Designing a minibinder against a Brevibacillus DUF2294 protein

The binder in this post covers a set of beta strands on a DUF2294 domain-containing protein from Brevibacillus, along with part of a neighboring helix. The strands present aliphatic and aromatic side chains, interspersed with charged ones. The starting design, a 91-residue minibinder, meets this surface with its second helix and with a long loop that pairs with a target strand through backbone hydrogen bonds.

Target sequence: MMKKTVEQGSLEQEIMTFVSAFIKKTNGRGPRDVKVKMVDNLMLYFIEGILSPMEKYILQSPQGKSTIFEARRLYVENIKEERVAAFEKILNAKVIDHYIGWDLDKDSAVGVVVYEK

Starting binder: SKKKKKKKYEFNFESLSGGGKDRFRFKFVIGDEDLSDEEEIEELKEQLKVVEQLLKDVDEEDDPQTRRQLLALKAVLEFLLEEVEEEAAAQ

Backbone model:
Amino acid sequence: MMKKTVEQGSLEQEIMTFVSAFIKKTNGRGPRDVKVKMVDNLMLYFIEGILSPMEKYILQSPQGKSTIFEARRLYVENIKEERVAAFEKILNAKVIDHYIGWDLDKDSAVGVVVYEK
Amino acid sequence: SKKKKKKKYEFNFESLSGGGKDRFRFKFVIGDEDLSDEEEIEELKEQLKVVEQLLKDVDEEDDPQTRRQLLALKAVLEFLLEEVEEEAAAQ
Repeated sequence: MMKKTVEQGSLEQEIMTFVSAFIKKTNGRGPRDVKVKMVDNLMLYFIEGILSPMEKYILQSPQGKSTIFEARRLYVENIKEERVAAFEKILNAKVIDHYIGWDLDKDSAVGVVVYEK
Repeated sequence: SKKKKKKKYEFNFESLSGGGKDRFRFKFVIGDEDLSDEEEIEELKEQLKVVEQLLKDVDEEDDPQTRRQLLALKAVLEFLLEEVEEEAAAQ
């Protein structure tokens, strides 16, 4: 059972705003949709509209998916400190793990942040 | 009649916490675009049952990383199940 629905709703909105701003910074435009769900010590986010125009052209090549996966992996690794600090500030908690999955064919991503309560 | 569809989602998950040396990757495939909403709901429920059974077998003290991965997968399945159920109800 959730402690406070209003506090959870405000936190989820703050995360949605952060993720949308992050995508807009990276892609020049915000995503089509961002959904956030908090369950226990897990924060899940689901994004539609993750691809930049350049990435959409890259996907037309046979090597496009693997190229984008590797580029995105390097990117999220290179911004790890900034990414972790932002989530820790929003969650007011230590981030333990962060799982991210991309489905480039569906222009979608899902992430799960595990944090310490 | 409905034409055959491709997979609804195929997520390639990575842990971002391992710093490159403790990385693991797994592929999570959800749905088949050939499935009706009702069939997709049932498939998601079956996958969720499998994950819940695996969680019963994992001890947090012995393998906390596997437990966290399973909990993360459970959260994704629950989210997707809610999305499909909402889609079906809106029709």

All structures and binding effects here are model predictions, and experiments might show something different. Each round makes one or more substitutions in the best design so far, which I call the parent.

Round 1 introduces E10K, and the predicted verdict for binding is improvement. This loop position hydrogen bonds to the target's Asp103 through its backbone, both before and after. Replacing a negative charge with a positive one near an aspartate plausibly helps, although no new salt bridge appears. Elsewhere, the binder's Arg23 and Arg25 no longer sit close to the like charge of target Arg73, while its Glu33 loses a salt bridge to target Lys106. The E10K design becomes the parent.

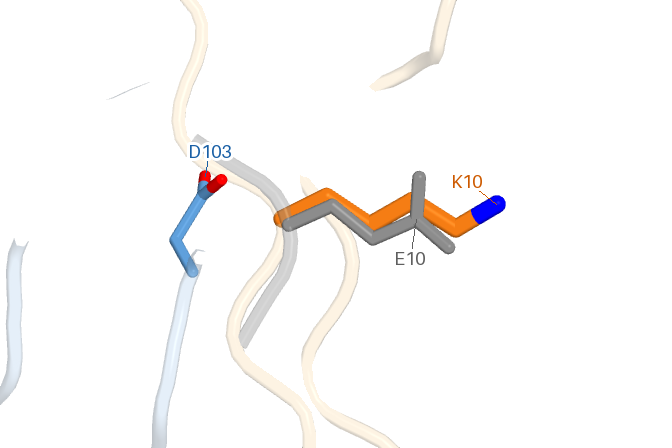
E10K beside target Asp103, with the old side chain in gray, the new one in orange and the target in blue. Throughout, dashed lines are the polar contacts of just the one model drawn; a bond that most other predictions lack is treated as absent in the text.

Round 2 assesses S17L, and the modelled binder performs like the parent. In the loop, Ser17 hydrogen bonds with the target's Lys80, Asp97 and His98. Leucine gives up those bonds and simply rests against Lys80 and Asp97. The exchange seems roughly even, and serine stays.

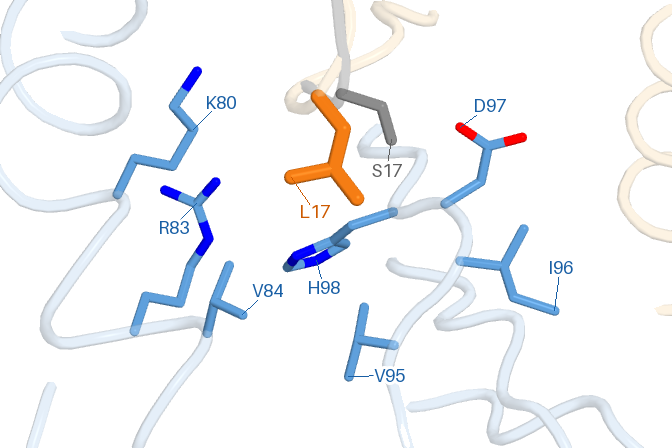
S17L among target residues including Lys80, Asp97 and His98.

In round 3, the F11K variant is predicted to engage the target far less strongly than the parent. The binder's Phe11 lies across the target's Phe46, Gly101 to Asp103, and Ser108 to Val110. Lysine finds no lasting contact there, and the binder shifts position. Small residues such as glycine leave room on a strand for a flat, hydrophobic ring, and a flexible, charged side chain is probably a poor replacement.

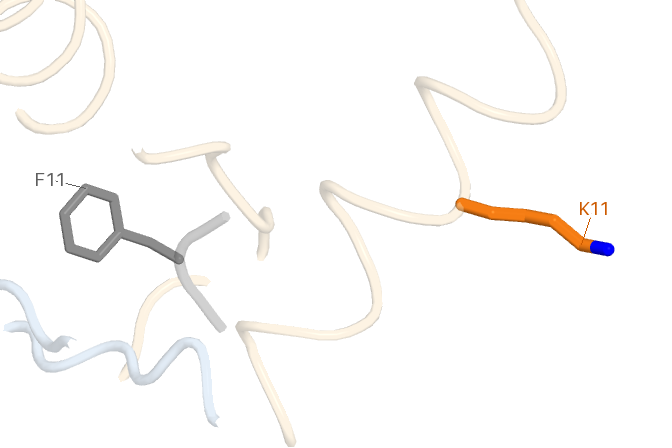
F11K, with the old binder laid onto the new pose and no target residue near enough to draw.

Round 4 brings Y9F+Q65G, which I'd call a predicted loser for binding. In the parent's loop, Tyr9 hydrogen bonds to target Glu48 and touches Phe46, Asp103, Lys106 and Ser108. Phenylalanine lacks the hydroxyl and keeps only Lys106. In the binder's helix, Gln65 grazes target Tyr99, whereas glycine makes a backbone hydrogen bond to it. The lost ring contacts could be responsible, as could glycine's tendency to loosen a helix.

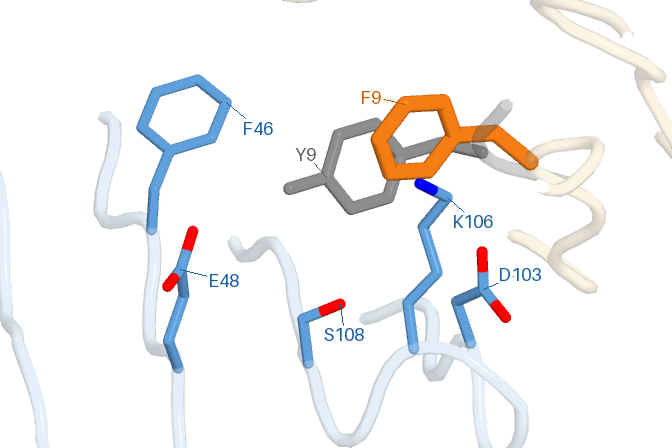
Y9F with target Phe46, Glu48, Asp103, Lys106 and Ser108.

Round 5 tries S15F, and in silico, affinity declines relative to the parent. The loop's Ser15 touches target Tyr99, and phenylalanine extends that reach to Ile100, Gly101 and Val110. However, the binder shifts, and its Tyr9 loses target Phe46, Glu48 and Asp103. The new ring may be competing for the surface that the binder's Phe13 already covers, so a local gain comes at a wider cost.

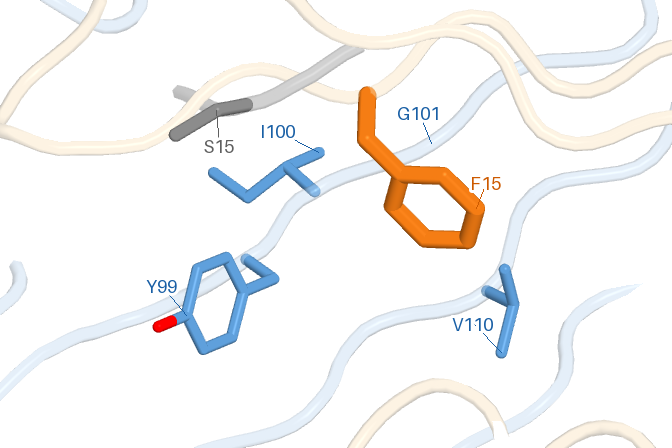
S15F with target Tyr99, Ile100, Gly101 and Val110, the old binder laid onto the new pose.

In round 6, computed affinity after K10T+F13W stands below that of the parent. Threonine preserves the loop's backbone bond to target Asp103. At binder position 13, tryptophan keeps the target's Ile100 and Val110 but trades Gly101 for Tyr99, which in turn loses its contact with the binder's Phe24. Crowding by the larger ring is one possible cause, and removal of the charge gained in round 1 is another.

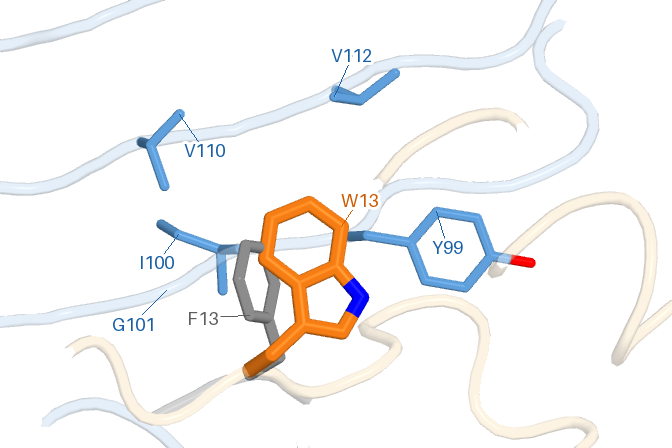
F13W with target Tyr99, Ile100, Gly101, Val110 and Val112.

When round 7 introduces N12E, the prediction is impaired binding. The binder's Asn12 leans on target Phe69 and pairs backbone to backbone with Trp102. Glutamate loses both interactions and only skims the strand. This suggests that a side chain can influence strand pairing even though the hydrogen bond itself belongs to the backbone.

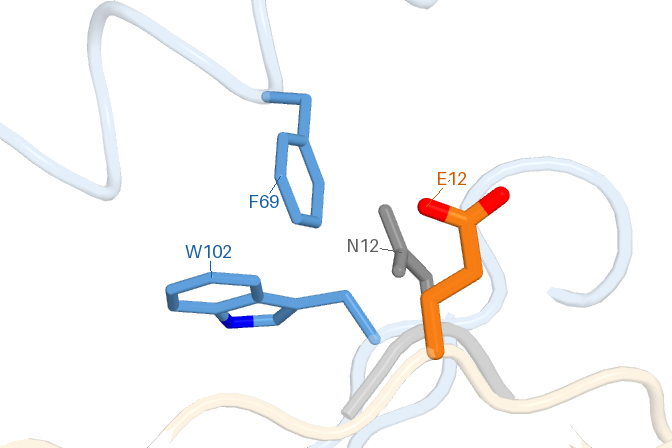
N12E with target Phe69 and Trp102.

With E14Q, assessed in round 8, the binder is expected to perform much like the parent. Glutamine retains the loop's backbone pairing with target Ile100 and adds some packing against it. The negative charge appears dispensable here, but removing it brings no clear gain, so the parent still carries only E10K.

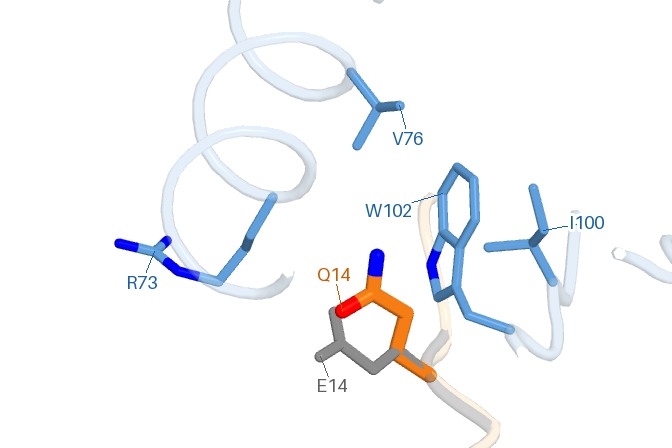
E14Q with target Arg73, Val76, Ile100 and Trp102.

In round 9, the modelled F13L+A75L variant engages the target more strongly than the parent. On the binder's helix, Ala75 hardly reaches target Leu42 and Leu44, while leucine settles against both and against Val39. In the loop the change runs the other way, as Leu13 only brushes the target's Ile100, Gly101 and Val110, where phenylalanine packs.

Filling the hydrophobic patch under the helix is an appealing explanation, but neither substitution is tested alone, and other contacts move too. The binder's Glu14 gains a salt bridge to target Arg73 and its Arg68 reaches target Val114, while its Tyr9 loses the hydrogen bond to target Glu48. Both substitutions join E10K in the new parent.

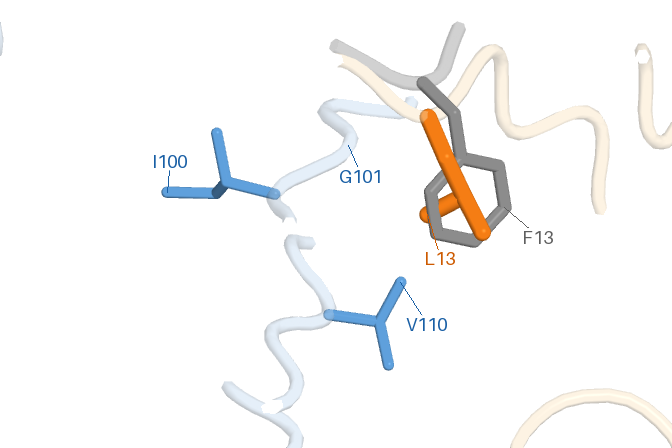
F13L with target Ile100, Gly101 and Val110.

I'd call round 10's G20E neutral for predicted binding. Neither glycine nor glutamate makes a persistent contact with the target from this loop position, which likely explains the indifference. The parent is unchanged.

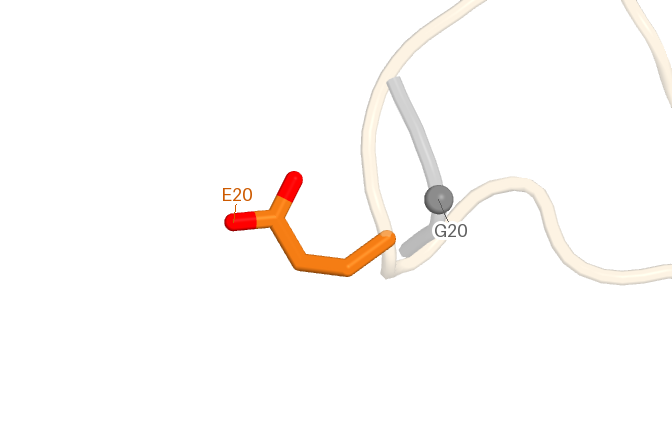
G20E, with the old binder laid onto the new pose and no target residue close enough to show.

Round 11 combines K8H+E14K, and affinity in silico is on par with the parent. The loop's Lys8 makes only glancing contact, whereas histidine forms a backbone hydrogen bond to target Lys106. The binder's Lys14 forfeits the salt bridge to target Arg73 but stays paired with Ile100. Either that bridge is worth little or other gains offset its loss. Neither substitution is kept.

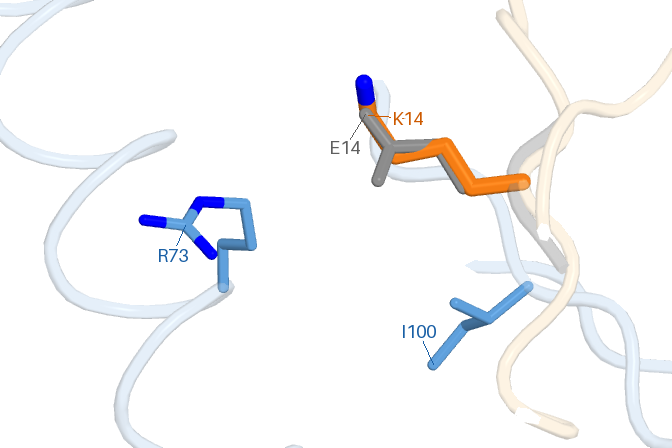
E14K with target Arg73 and Ile100.

After E14K+L16T in round 12, predicted affinity falls below the parent's. The salt bridge to target Arg73 disappears again. The loop's Leu16 nestles against the target's Val76, Arg83, His98 and Ile100, and the smaller, polar threonine keeps most of that packing while adding hydrogen bonds to Lys80, Arg83 and His98. Extra hydrogen bonds need not be a net gain, since polar groups must shed water to form them. The cost may come from losing hydrophobic bulk and the salt bridge together.

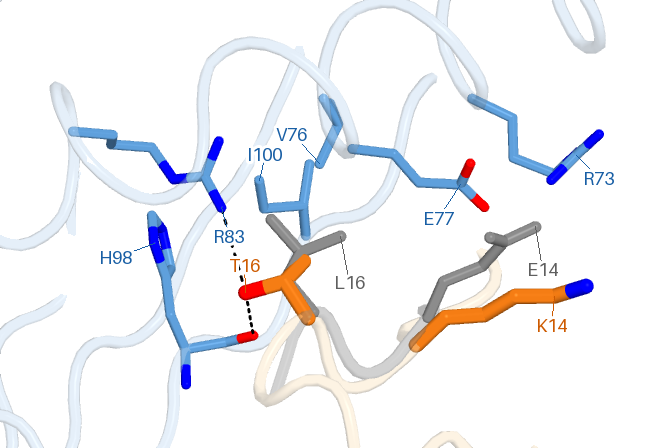
E14K+L16T with target residues including Arg73, Val76, Arg83, His98 and Ile100.

If K27E is introduced, as in round 13, the computed verdict is weaker binding. This loop position has no stable contact with the target in either form. Elsewhere, the binder's Arg25 comes near the like charge of target Arg73, and its Lys7 stops packing against target Asp105. The effect may be indirect, as the site's own contacts don't explain it.

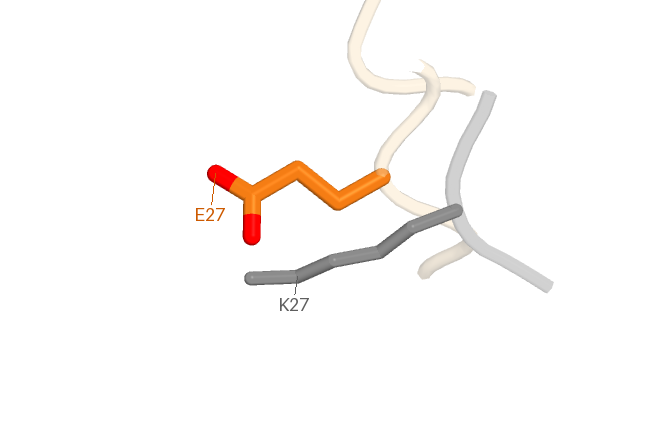
K27E, with no target residue within drawing distance.

Round 14 assesses L16T+S17L, and the binder's predicted performance matches the parent's. Thr16 again hydrogen bonds to the target's Arg83 and His98, while Leu17 replaces serine's hydrogen bonds with packing against target Lys80, Val84, Asp97 and His98. The salt bridge to target Arg73 is lost here too, so the contrast with round 12 may reflect the new leucine making up for the old one, or the absence of Lys14. The pair is not carried forward.

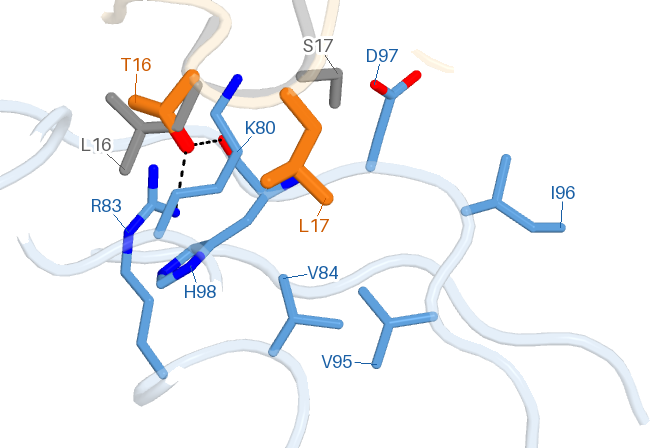
L16T+S17L with target residues including Lys80, Arg83, Val84, Asp97 and His98.

The Y9L+L75P variant of round 15 is expected to engage the target far more weakly than the parent. In the parent, Tyr9 rests on target Phe46 and Lys106, and Leu75 covers target Val39, Leu42 and Leu44. The variant cannot be placed reliably on the target, so there are no new contacts to read. Proline is a natural suspect because it breaks a helix's hydrogen bonding, though losing the tyrosine ring may contribute.

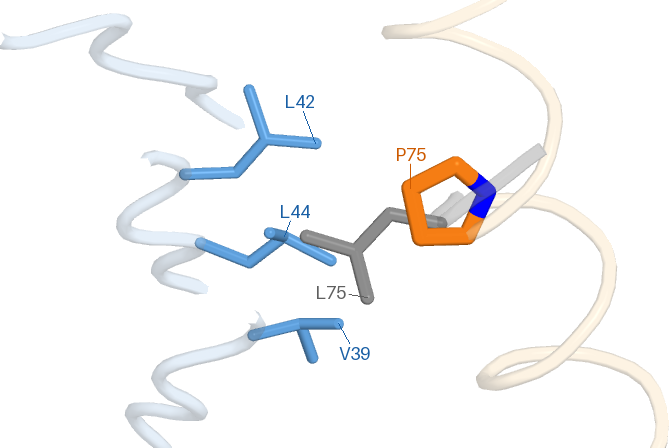
L75P with target Val39, Leu42 and Leu44.

On the predictions, I'd count round 16's E14G+F24P a loser for binding. Glycine keeps the backbone pairing with target Ile100 but cannot form the salt bridge to Arg73, and proline gives up the contact between binder Phe24 and target Tyr99. Because other residues are tolerated at position 14, I suspect the lost ring or altered loop flexibility more than the lost charge.

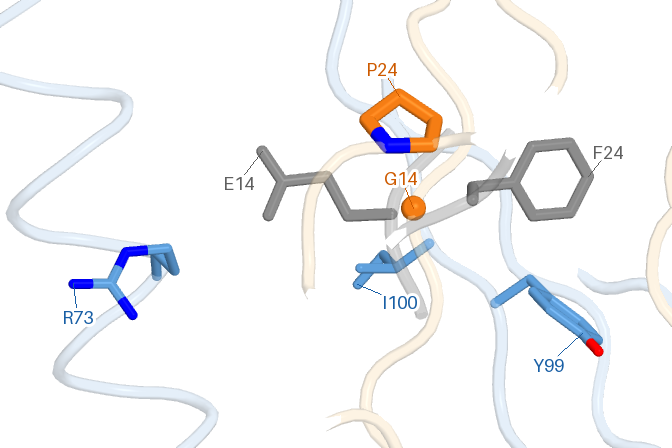
E14G+F24P with target Arg73, Tyr99 and Ile100.

Round 17 makes L16I, whose affinity in silico is comparable to the parent's. Isoleucine packs against the same target residues, Val76, Arg83, His98 and Ile100, and preserves the backbone pairing with His98. The site seems to accept either shape of hydrophobic side chain. An added backbone hydrogen bond to Arg83 brings no evident benefit, and leucine stays.

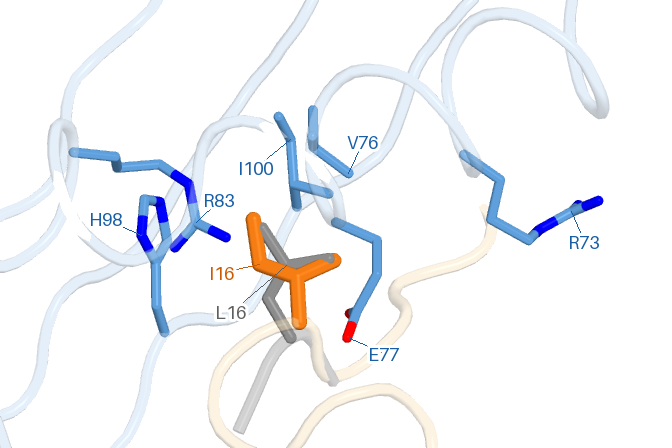
L16I with target residues including Val76, Arg83, His98 and Ile100.

In round 18, modelled affinity after V76A stands below that of the parent. The binder's own Val76, on its second helix, fits against target Leu44 and Val110. Alanine only grazes Leu44, probably leaving this hydrophobic surface underfilled, so valine is retained.

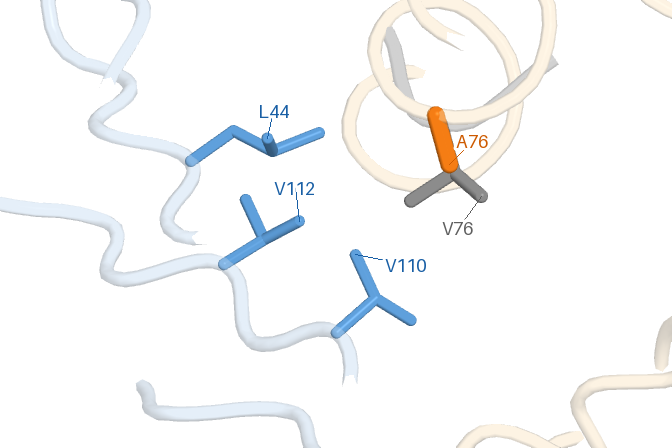
V76A in the binder, with target Leu44, Val110 and Val112.

The best design overall is the one from round 9, carrying E10K+F13L+A75L. It is predicted to bind far better than the starting design, and its interface is modelled with confidence.

Final binder: SKKKKKKKYKFNLESLSGGGKDRFRFKFVIGDEDLSDEEEIEELKEQLKVVEQLLKDVDEEDDPQTRRQLLALKLVLEFLLEEVEEEAAAQ

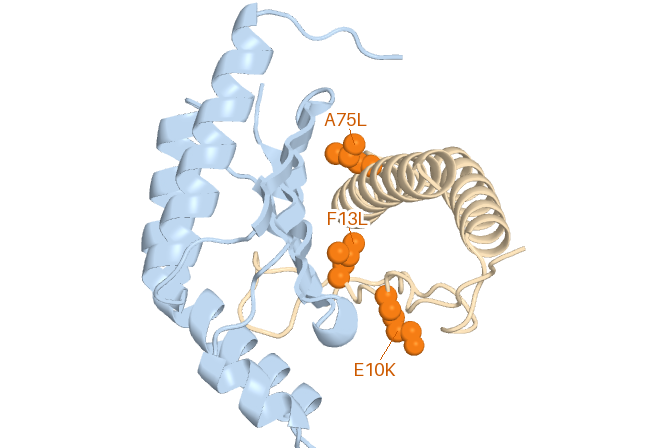
The final complex, with the target in pale blue, the binder in pale orange and the side chains that differ from the start as orange spheres.

Against this target, the predictions favor a loop that pairs with the target strand at His98 and Ile100, anchored by an aromatic ring at binder position 11. Along that loop, they prefer lysine to glutamate at 10, asparagine to glutamate at 12, and a small serine to phenylalanine at 15. Leucine or isoleucine suits position 16, while positions 14, 17 and 20 allow some variety. The binder's Tyr9 and Phe24 look worth keeping, though each is only changed alongside another residue.

On the binder's helix, the predictions favor aliphatic side chains large enough to cover the target's Val39, Leu42, Leu44 and Val110: valine at 76, and leucine at 75 in combination with leucine at loop position 13. Around them, the binder's Ala72 and Phe79 add packing, and its Arg68, Glu82 and Glu83 form salt bridges to the target's Asp97, Lys37 and Lys35, although no round tests those positions. The changes to avoid are a charge in place of Phe11, a bulky ring at 15, glutamate at 27, a smaller side chain at 76 and, probably, proline where the loop or helix meets the target.